The target is the BRCT domain of DNA ligase from Prochlorococcus marinus.

Target sequence: QEKLQFSGKTFVITGTMPSLSRANLEELIEREGGKVNSSVSSKTNYLVAGEKPGNKLKKAKELGIKVINEQELMTLISN

Starting antibody Fv, numbered sequentially along each chain: VH: QVQLVQSGAEVKKPGASVKVSCKAFGYDFTEYVIHWVRQAPGQGLEWVGWIRIELDSTRYAQKFQGRVTMTRDTSISTAYMELSRLRSDDTAVYYCARAVMVGGRKKISWGQGTMVTVSS VL: DIQMTQSPSSVSASVGDRVTIACQASQYIYYFLNWYQQRPGKAPQLLINKADRLASGVPSRFSGSGSGTDFTLTINSLQPEDFATYYCQQFNINPHTFGGGTKLEIK

Modelled complex:
Amino acid sequence: QEKLQFSGKTFVITGTMPSLSRANLEELIEREGGKVNSSVSSKTNYLVAGEKPGNKLKKAKELGIKVINEQELMTLISN
Amino acid sequence: QVQLVQSGAEVKKPGASVKVSCKAFGYDFTEYVIHWVRQAPGQGLEWVGWIRIELDSTRYAQKFQGRVTMTRDTSISTAYMELSRLRSDDTAVYYCARAVMVGGRKKISWGQGTMVTVSS
Amino acid sequence: DIQMTQSPSSVSASVGDRVTIACQASQYIYYFLNWYQQRPGKAPQLLINKADRLASGVPSRFSGSGSGTDFTLTINSLQPEDFATYYCQQFNINPHTFGGGTKLEIK
Repeated sequence: QEKLQFSGKTFVITGTMPSLSRANLEELIEREGGKVNSSVSSKTNYLVAGEKPGNKLKKAKELGIKVINEQELMTLISN
Repeated sequence: QVQLVQSGAEVKKPGASVKVSCKAFGYDFTEYVIHWVRQAPGQGLEWVGWIRIELDSTRYAQKFQGRVTMTRDTSISTAYMELSRLRSDDTAVYYCARAVMVGGRKKISWGQGTMVTVSS
Repeated sequence: DIQMTQSPSSVSASVGDRVTIACQASQYIYYFLNWYQQRPGKAPQLLINKADRLASGVPSRFSGSGSGTDFTLTINSLQPEDFATYYCQQFNINPHTFGGGTKLEIK
């Protein structure tokens, strides 16, 4: 079954990443078919959390949103 | 099975524009991200940019910024790349490509290529 | 831009040989490197994704290794269909630059 890796998946990025810029991470997600939103909702599939993630991390945990770091995201990204 | 079928070869004069089409067959076109890559005769590959079909959003290599426009028409499942102010060093085969996952492995489907020749 | 340097630019080998091709990035690109095969007159085909992951439908005689700036494509036991040009490509940052290519010819 042929599909984009992140088809139908939504992401929120929060905090400061150790190595890649926010713009670079957004490009990586978008070209794999994902969507990057500015706020966490019950429809969010992943929160990508760096340092000092603030209230978005708390909200993601309250809603049961999967939280991953930069390295985990980079491991998921295929191209 | 995904197929990408590109428009035919073009001969253009310097200063003109060319618009190459890439028609997709297979899955829902709106979920595609289409990359454009070119190759001058006897030379290597050069990435031009990509378009996210659903969002009509684009990323271009800086070298082409201001001269390239990538668009799509979802009603006919077709992506386009237009390159303006052509010069002789734009002579190349232009490919469209779509990257997907199949069984946990990456797969890239390519169009057959479109030769664009720019000569006076 | 990130420059991708391939070596050698060409290599002659026989069916059954083992061949290695190197690719070096001018900046750190983690593992965001693909390898492609291109036969004359054809579109490129993806061989290796993210430095070491076989693409769909690619035989196991192909393998990739490396991270950071230094990467290697290895072809074990060359077959007649493997005589082609090979390209690396970084996709860490825009533009997604390719190496200059390595032409693999039959001896």

All structures and outcomes here come from a computer model's assessment of the interface, and none has been confirmed by experiment.

Step 1. What happens with heavy-chain W50Y, which puts a smaller aromatic ring in CDR-H2? The starting design cannot be placed reliably on the target, so its residues have no known partners.

Prediction: The variant ranks lower, and the starting sequence remains the working design. The variant's placement is also uncertain, so contacts cannot explain the result.

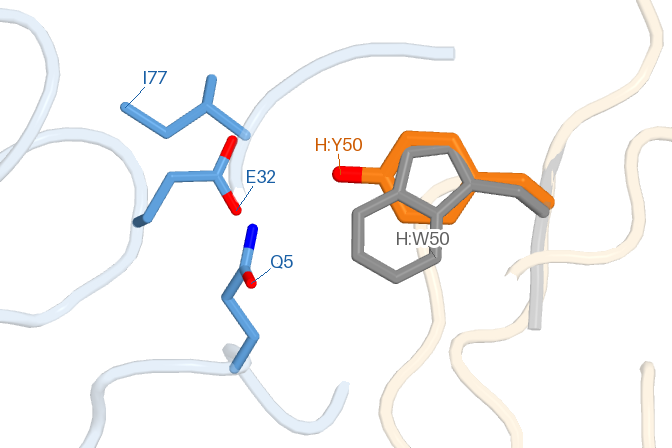
Heavy-chain W50Y is overlaid near target Q5, E32 and I77, with the old side chain gray, the new one orange and target residues blue. Here and below, any dashes link polar atoms that lie close in one sampled model; a bond that most other predictions lack is treated as absent in the text.

Step 2. How does heavy-chain R52I fare, trading a long, positive CDR-H2 side chain for a branched hydrocarbon?

Prediction: It comes out behind the working design. Isoleucine gives up arginine's side-chain hydrogen bonding, though no dependable structure shows whether that matters here.

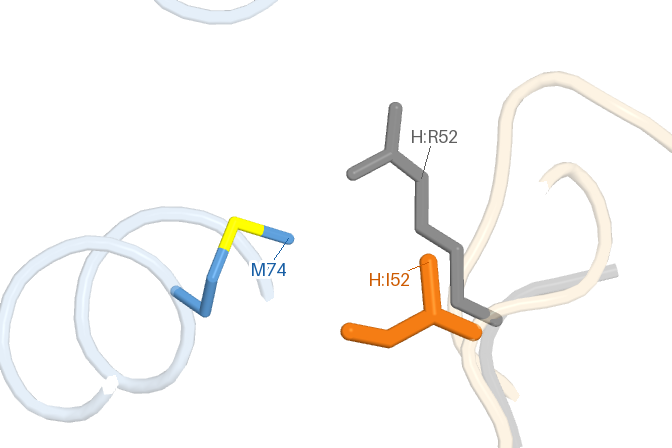
Heavy-chain R52I is overlaid near target M74.

Step 3. What if two large side chains become small and polar, through heavy-chain R52S and light-chain Y30N in CDR-L1?

Prediction: The pair ranks lower. The binding mode stays unresolved, and neither change can be blamed alone.

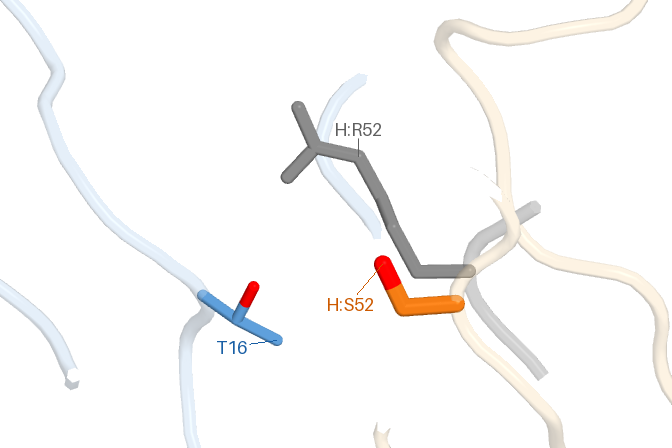
Heavy-chain R52S is overlaid beside target T16.

Step 4. What comes of adding a positive charge in CDR-H1 with heavy-chain V33K while removing one in CDR-L2 with light-chain K50I?

Prediction: Together they are predicted to destabilize the complex, with no trustworthy contacts to say why.

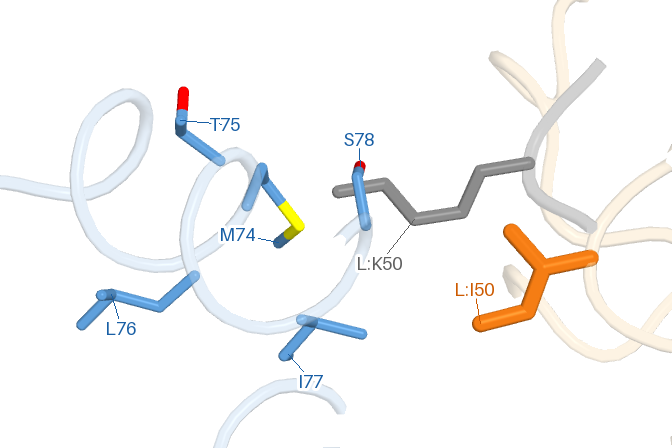
Light-chain K50I appears with target M74 through S78.

Step 5. How does the design respond to heavy-chain R52H and K106N, which shorten basic side chains in CDR-H2 and CDR-H3?

Prediction: This variant falls behind. The loss of positive charge may contribute, but the geometry is too uncertain to tell.

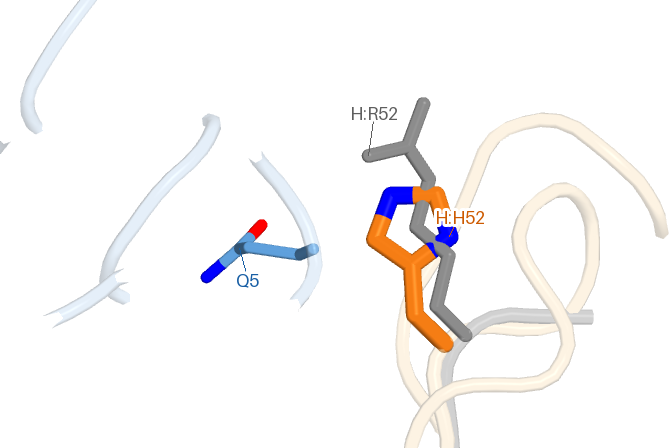
Heavy-chain R52H is overlaid near target Q5.

Step 6. What does heavy-chain R59Y do, replacing another CDR-H2 arginine with a neutral aromatic residue?

Prediction: It ranks lower, and the antibody still has no settled position on the target.

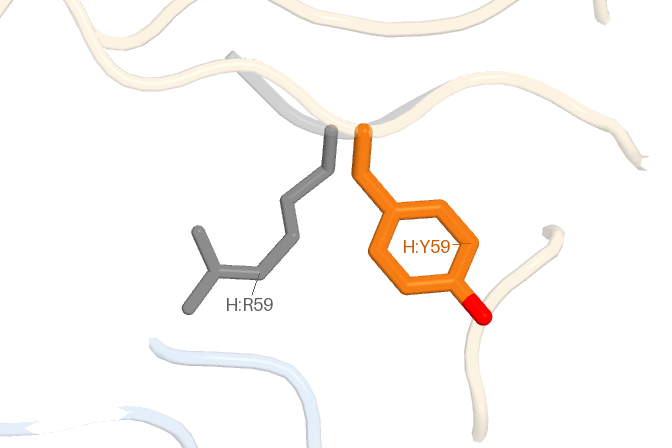
Heavy-chain R59Y is overlaid with no target residue close enough to draw.

Step 7. What if heavy-chain R52I is paired with heavy-chain M101K, in effect moving a positive charge from CDR-H2 to CDR-H3?

Prediction: The combination comes out behind. Net charge is unchanged, so the position or shape of these side chains presumably matters.

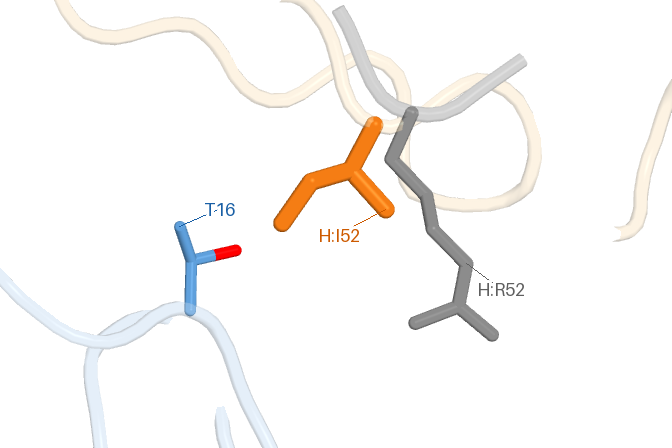
Heavy-chain R52I is overlaid next to target T16.

Step 8. How do light-chain F32W and R53Y fare, enlarging a ring in CDR-L1 and introducing one in CDR-L2?

Prediction: They are predicted to destabilize the complex. The extra aromatic surface yields no well-defined interface.

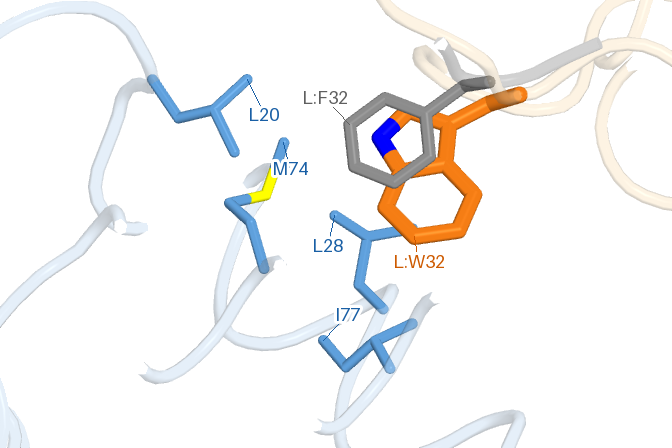
Light-chain F32W appears with target L20, L28, M74 and I77.

Step 9. What about heavy-chain R59F, which offers the ring from step 6 without its hydroxyl?

Prediction: It ranks below the working design. Both aromatic replacements fall behind, which suggests a preference for arginine's charge or flexibility.

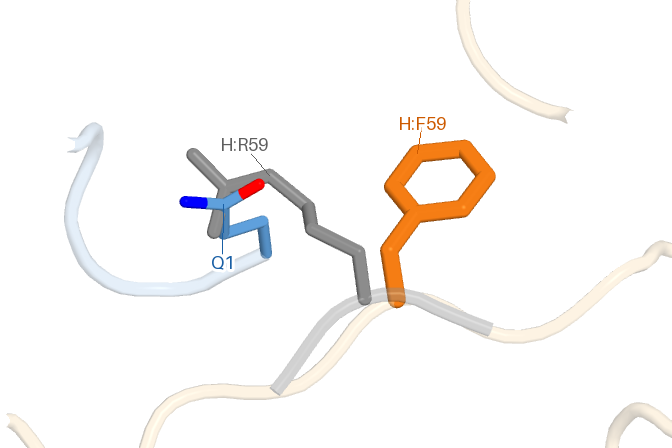
Heavy-chain R59F is overlaid near target Q1.

Step 10. What follows from light-chain N94Y, which swaps a small amide in CDR-L3 for a bulky ring?

Prediction: The variant comes out behind, and its structure is too doubtful to supply a reason.

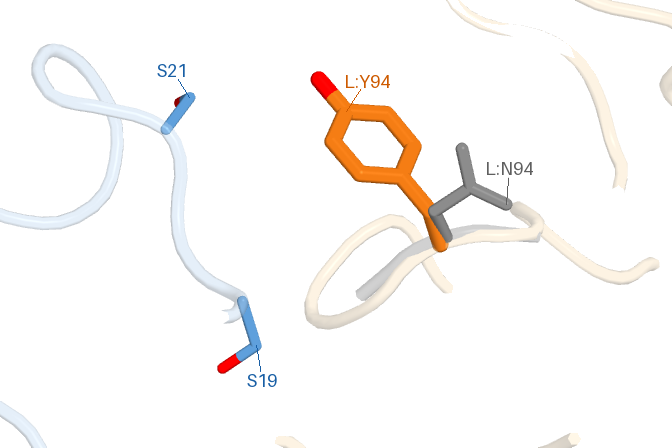
Light-chain N94Y is overlaid near target S19 and S21.

Step 11. How does light-chain F32L compare, keeping this CDR-L1 position hydrophobic but removing its ring?

Prediction: It ranks lower. Hydrophobicity alone seems insufficient here, although there are no reliable contacts to check.

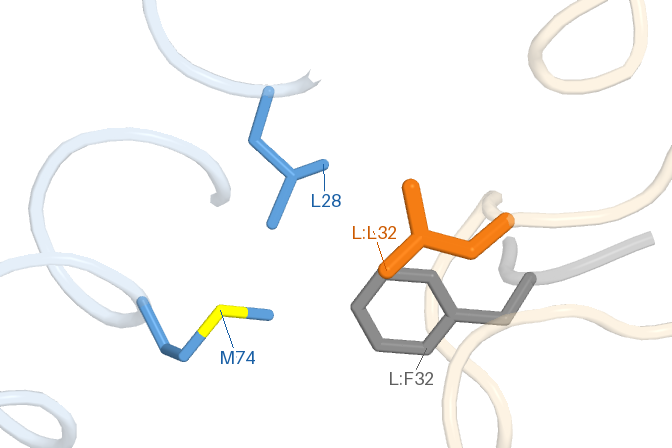
Light-chain F32L is overlaid beside target L28 and M74.

Step 12. What happens when light-chain N34K adds a long, basic side chain to CDR-L1 and light-chain F91L trims a ring from CDR-L3?

Prediction: The pair ranks far higher and becomes the working design, now with a well-defined binding mode. Light-chain K34 lies against target N79 and hydrogen-bonds to its backbone. Light-chain L91 rests on R31 in a target helix and hydrogen-bonds to it through its own backbone. Leucine may leave more room for that arginine, or lysine may help secure the end of the target chain, but this step cannot separate the two.

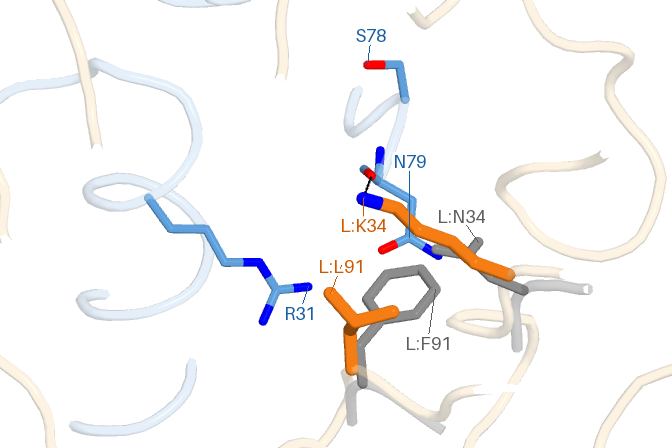
Light-chain F91L and N34K appear with target R31, S78 and N79.

Step 13. What does light-chain N92L do in CDR-L3, where the asparagine makes a backbone hydrogen bond to target N24?

Prediction: It is predicted to stabilize the complex greatly and is carried forward. Leucine keeps the backbone bond and adds contact with target L20, so burial of hydrophobic surface is the likely benefit. Elsewhere, heavy-chain H35 replaces heavy-chain V33 against target R31, while heavy-chain W50 and light-chain H96 lose their hydrogen bonds to target E27.

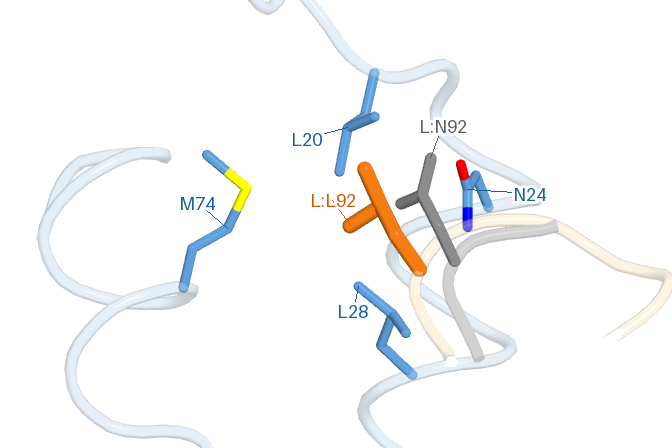
Light-chain N92L appears with target L20, N24, L28 and M74.

Step 14. What if light-chain L92F enlarges the residue touching target L20 and N24, while light-chain N94G removes the side chain from a residue that only grazes target E27?

Prediction: The variant comes out far behind, and neither change is kept. Light-chain F92 still meets target L20 but loses the backbone bond to N24, and the glycine only brushes target E27. The surrounding contacts that shifted in step 13 switch back. The ring may be too bulky, or glycine may loosen the loop.

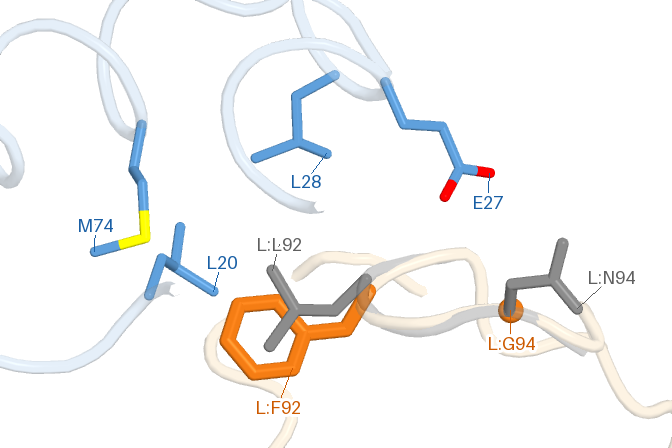
Light-chain L92F and N94G appear with target L20, E27, L28 and M74.

Step 15. How does heavy-chain Y32F in CDR-H1 fare alongside light-chain K34N, which restores the starting asparagine? The tyrosine has no consistent target partner, and the lysine hydrogen-bonds to the backbone of target N79.

Prediction: The pair ranks higher, and both changes enter the working design. Heavy-chain F32 settles against target E2, K3 and L4, perhaps because the ring no longer has a hydroxyl to bury. Light-chain N34 keeps the bond to target N79, so that contact does not require lysine. Heavy-chain K106 and light-chain L91 also reach target N79, and light-chain K50 gains contact with target I77. Neither change is tested alone, so the credit belongs to the pair.

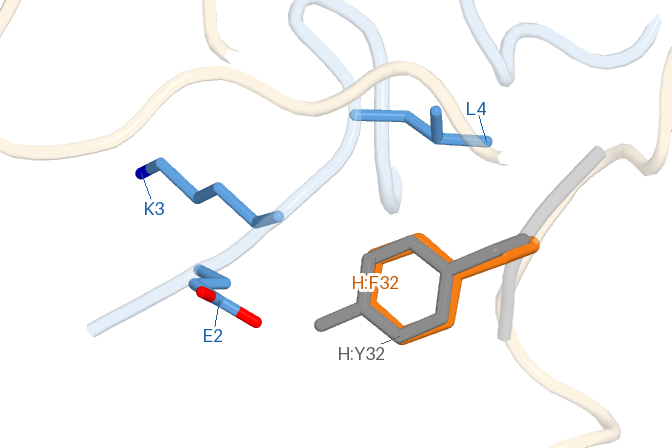
Heavy-chain Y32F appears with target E2, K3 and L4.

Step 16. What comes of light-chain F32L with light-chain N94D? The phenylalanine sits against target L28, M74, I77 and N79, and the asparagine now hydrogen-bonds to target E27.

Prediction: The changes are predicted to destabilize the complex severely and are dropped. The antibody can no longer be placed reliably. Leucine may cover the largely hydrophobic patch less fully, consistent with step 11, and aspartate may repel target E27.

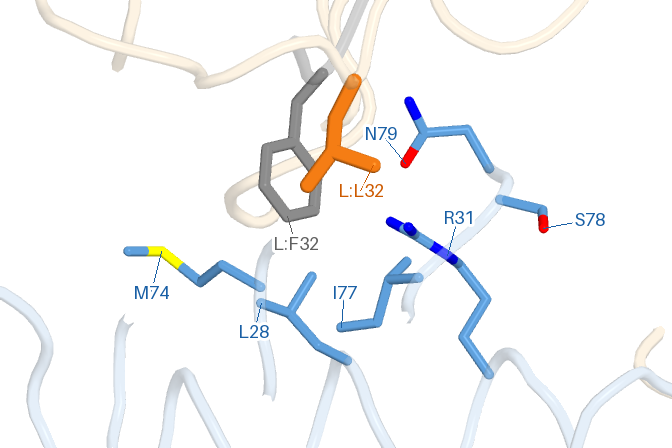
Light-chain F32L is overlaid among target L28, R31, M74, I77, S78 and N79.

Step 17. What about light-chain Y30F with light-chain I93L? The CDR-L1 tyrosine hydrogen-bonds to target S19 and leans on M74, while the CDR-L3 isoleucine scarcely reaches target N24.

Prediction: The variant ranks about level, and the working design stays. Light-chain F30 loses the hydrogen bond but touches target S19 and M74, and light-chain L93 meets target N24 more fully. Light-chain H96 gains contact with target R31, while heavy-chain W50 loses target E27 and light-chain F32 loses target N79. These gains and losses may roughly cancel.

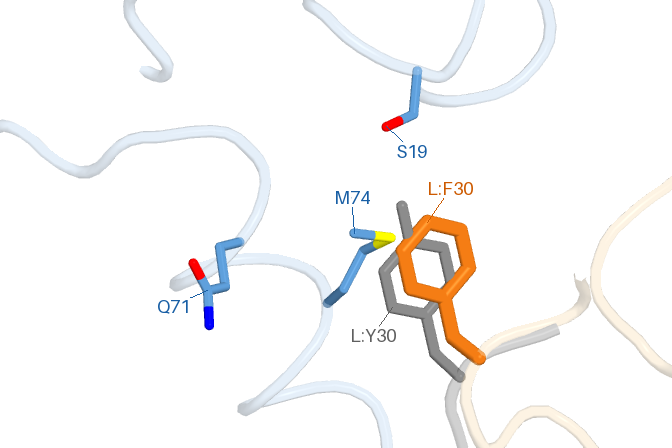
Light-chain Y30F appears with target S19, Q71 and M74.

Step 18. How does heavy-chain R52I fare in the current working design, where the arginine lies on target G33 and hydrogen-bonds to the backbone of target E30, G33 and G34?

Prediction: It ranks far lower, loses the defined binding mode and is not kept. Arginine can donate several hydrogen bonds to carbonyls exposed where a helix ends, and isoleucine's side chain can donate none. Losing that anchor is the likely cause, and it fits the lower ranking of every variant that replaces this arginine.

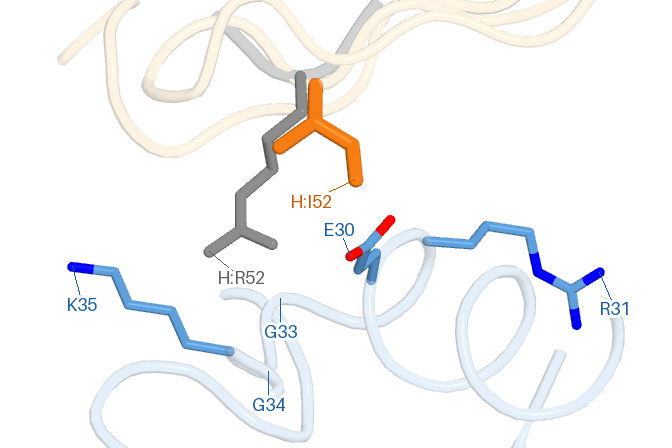
Heavy-chain R52I is overlaid among target E30, R31, G33, G34 and K35.

The best design overall is the one from step 15. It carries heavy-chain Y32F and light-chain F91L and N92L, ranks far above the start and has a confidently predicted interface.

Final sequence: VH: QVQLVQSGAEVKKPGASVKVSCKAFGYDFTEFVIHWVRQAPGQGLEWVGWIRIELDSTRYAQKFQGRVTMTRDTSISTAYMELSRLRSDDTAVYYCARAVMVGGRKKISWGQGTMVTVSS VL: DIQMTQSPSSVSASVGDRVTIACQASQYIYYFLNWYQQRPGKAPQLLINKADRLASGVPSRFSGSGSGTDFTLTINSLQPEDFATYYCQQLLINPHTFGGGTKLEIK

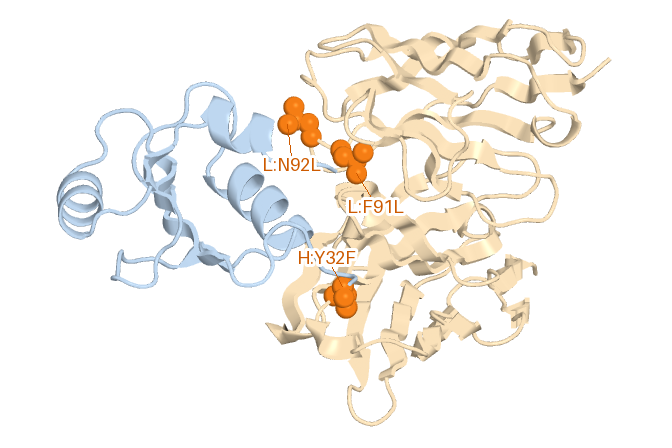
The whole final complex shows the target in pale blue and the binder in pale orange, with side chains that differ from the start as orange spheres.

Against this target, the predictions favor a binder that grips the helix around target R31 and reaches both ends of the target chain. Along that helix, they favor arginine at heavy-chain 52 for backbone hydrogen bonds, tryptophan at heavy-chain 50 for broad packing and probably leucine at light-chain 91. On the target's hydrophobic side, they favor leucine at light-chain 92 against target L20 and phenylalanine at light-chain 32 against target L28, M74 and I77. Phenylalanine at heavy-chain 32 appears to suit the target's N-terminal loop, while polar light-chain N34, N49 and K50 hold the backbone near its C-terminus.

Complementary charges complete the modelled interface, though most are not tested individually. Heavy-chain R59 pairs with target E30, heavy-chain K106 with target E32, heavy-chain R98 and K107 with target E2, and heavy-chain E54 with target K35.

The predictions argue against replacing heavy-chain R52, putting aromatic rings at heavy-chain 59, or shrinking heavy-chain W50 or light-chain F32. They also favor keeping a small, neutral amide at light-chain 94 beside target E27. An acid or glycine there, or a ring at light-chain 92, looks unfavorable, although each is seen only alongside another change.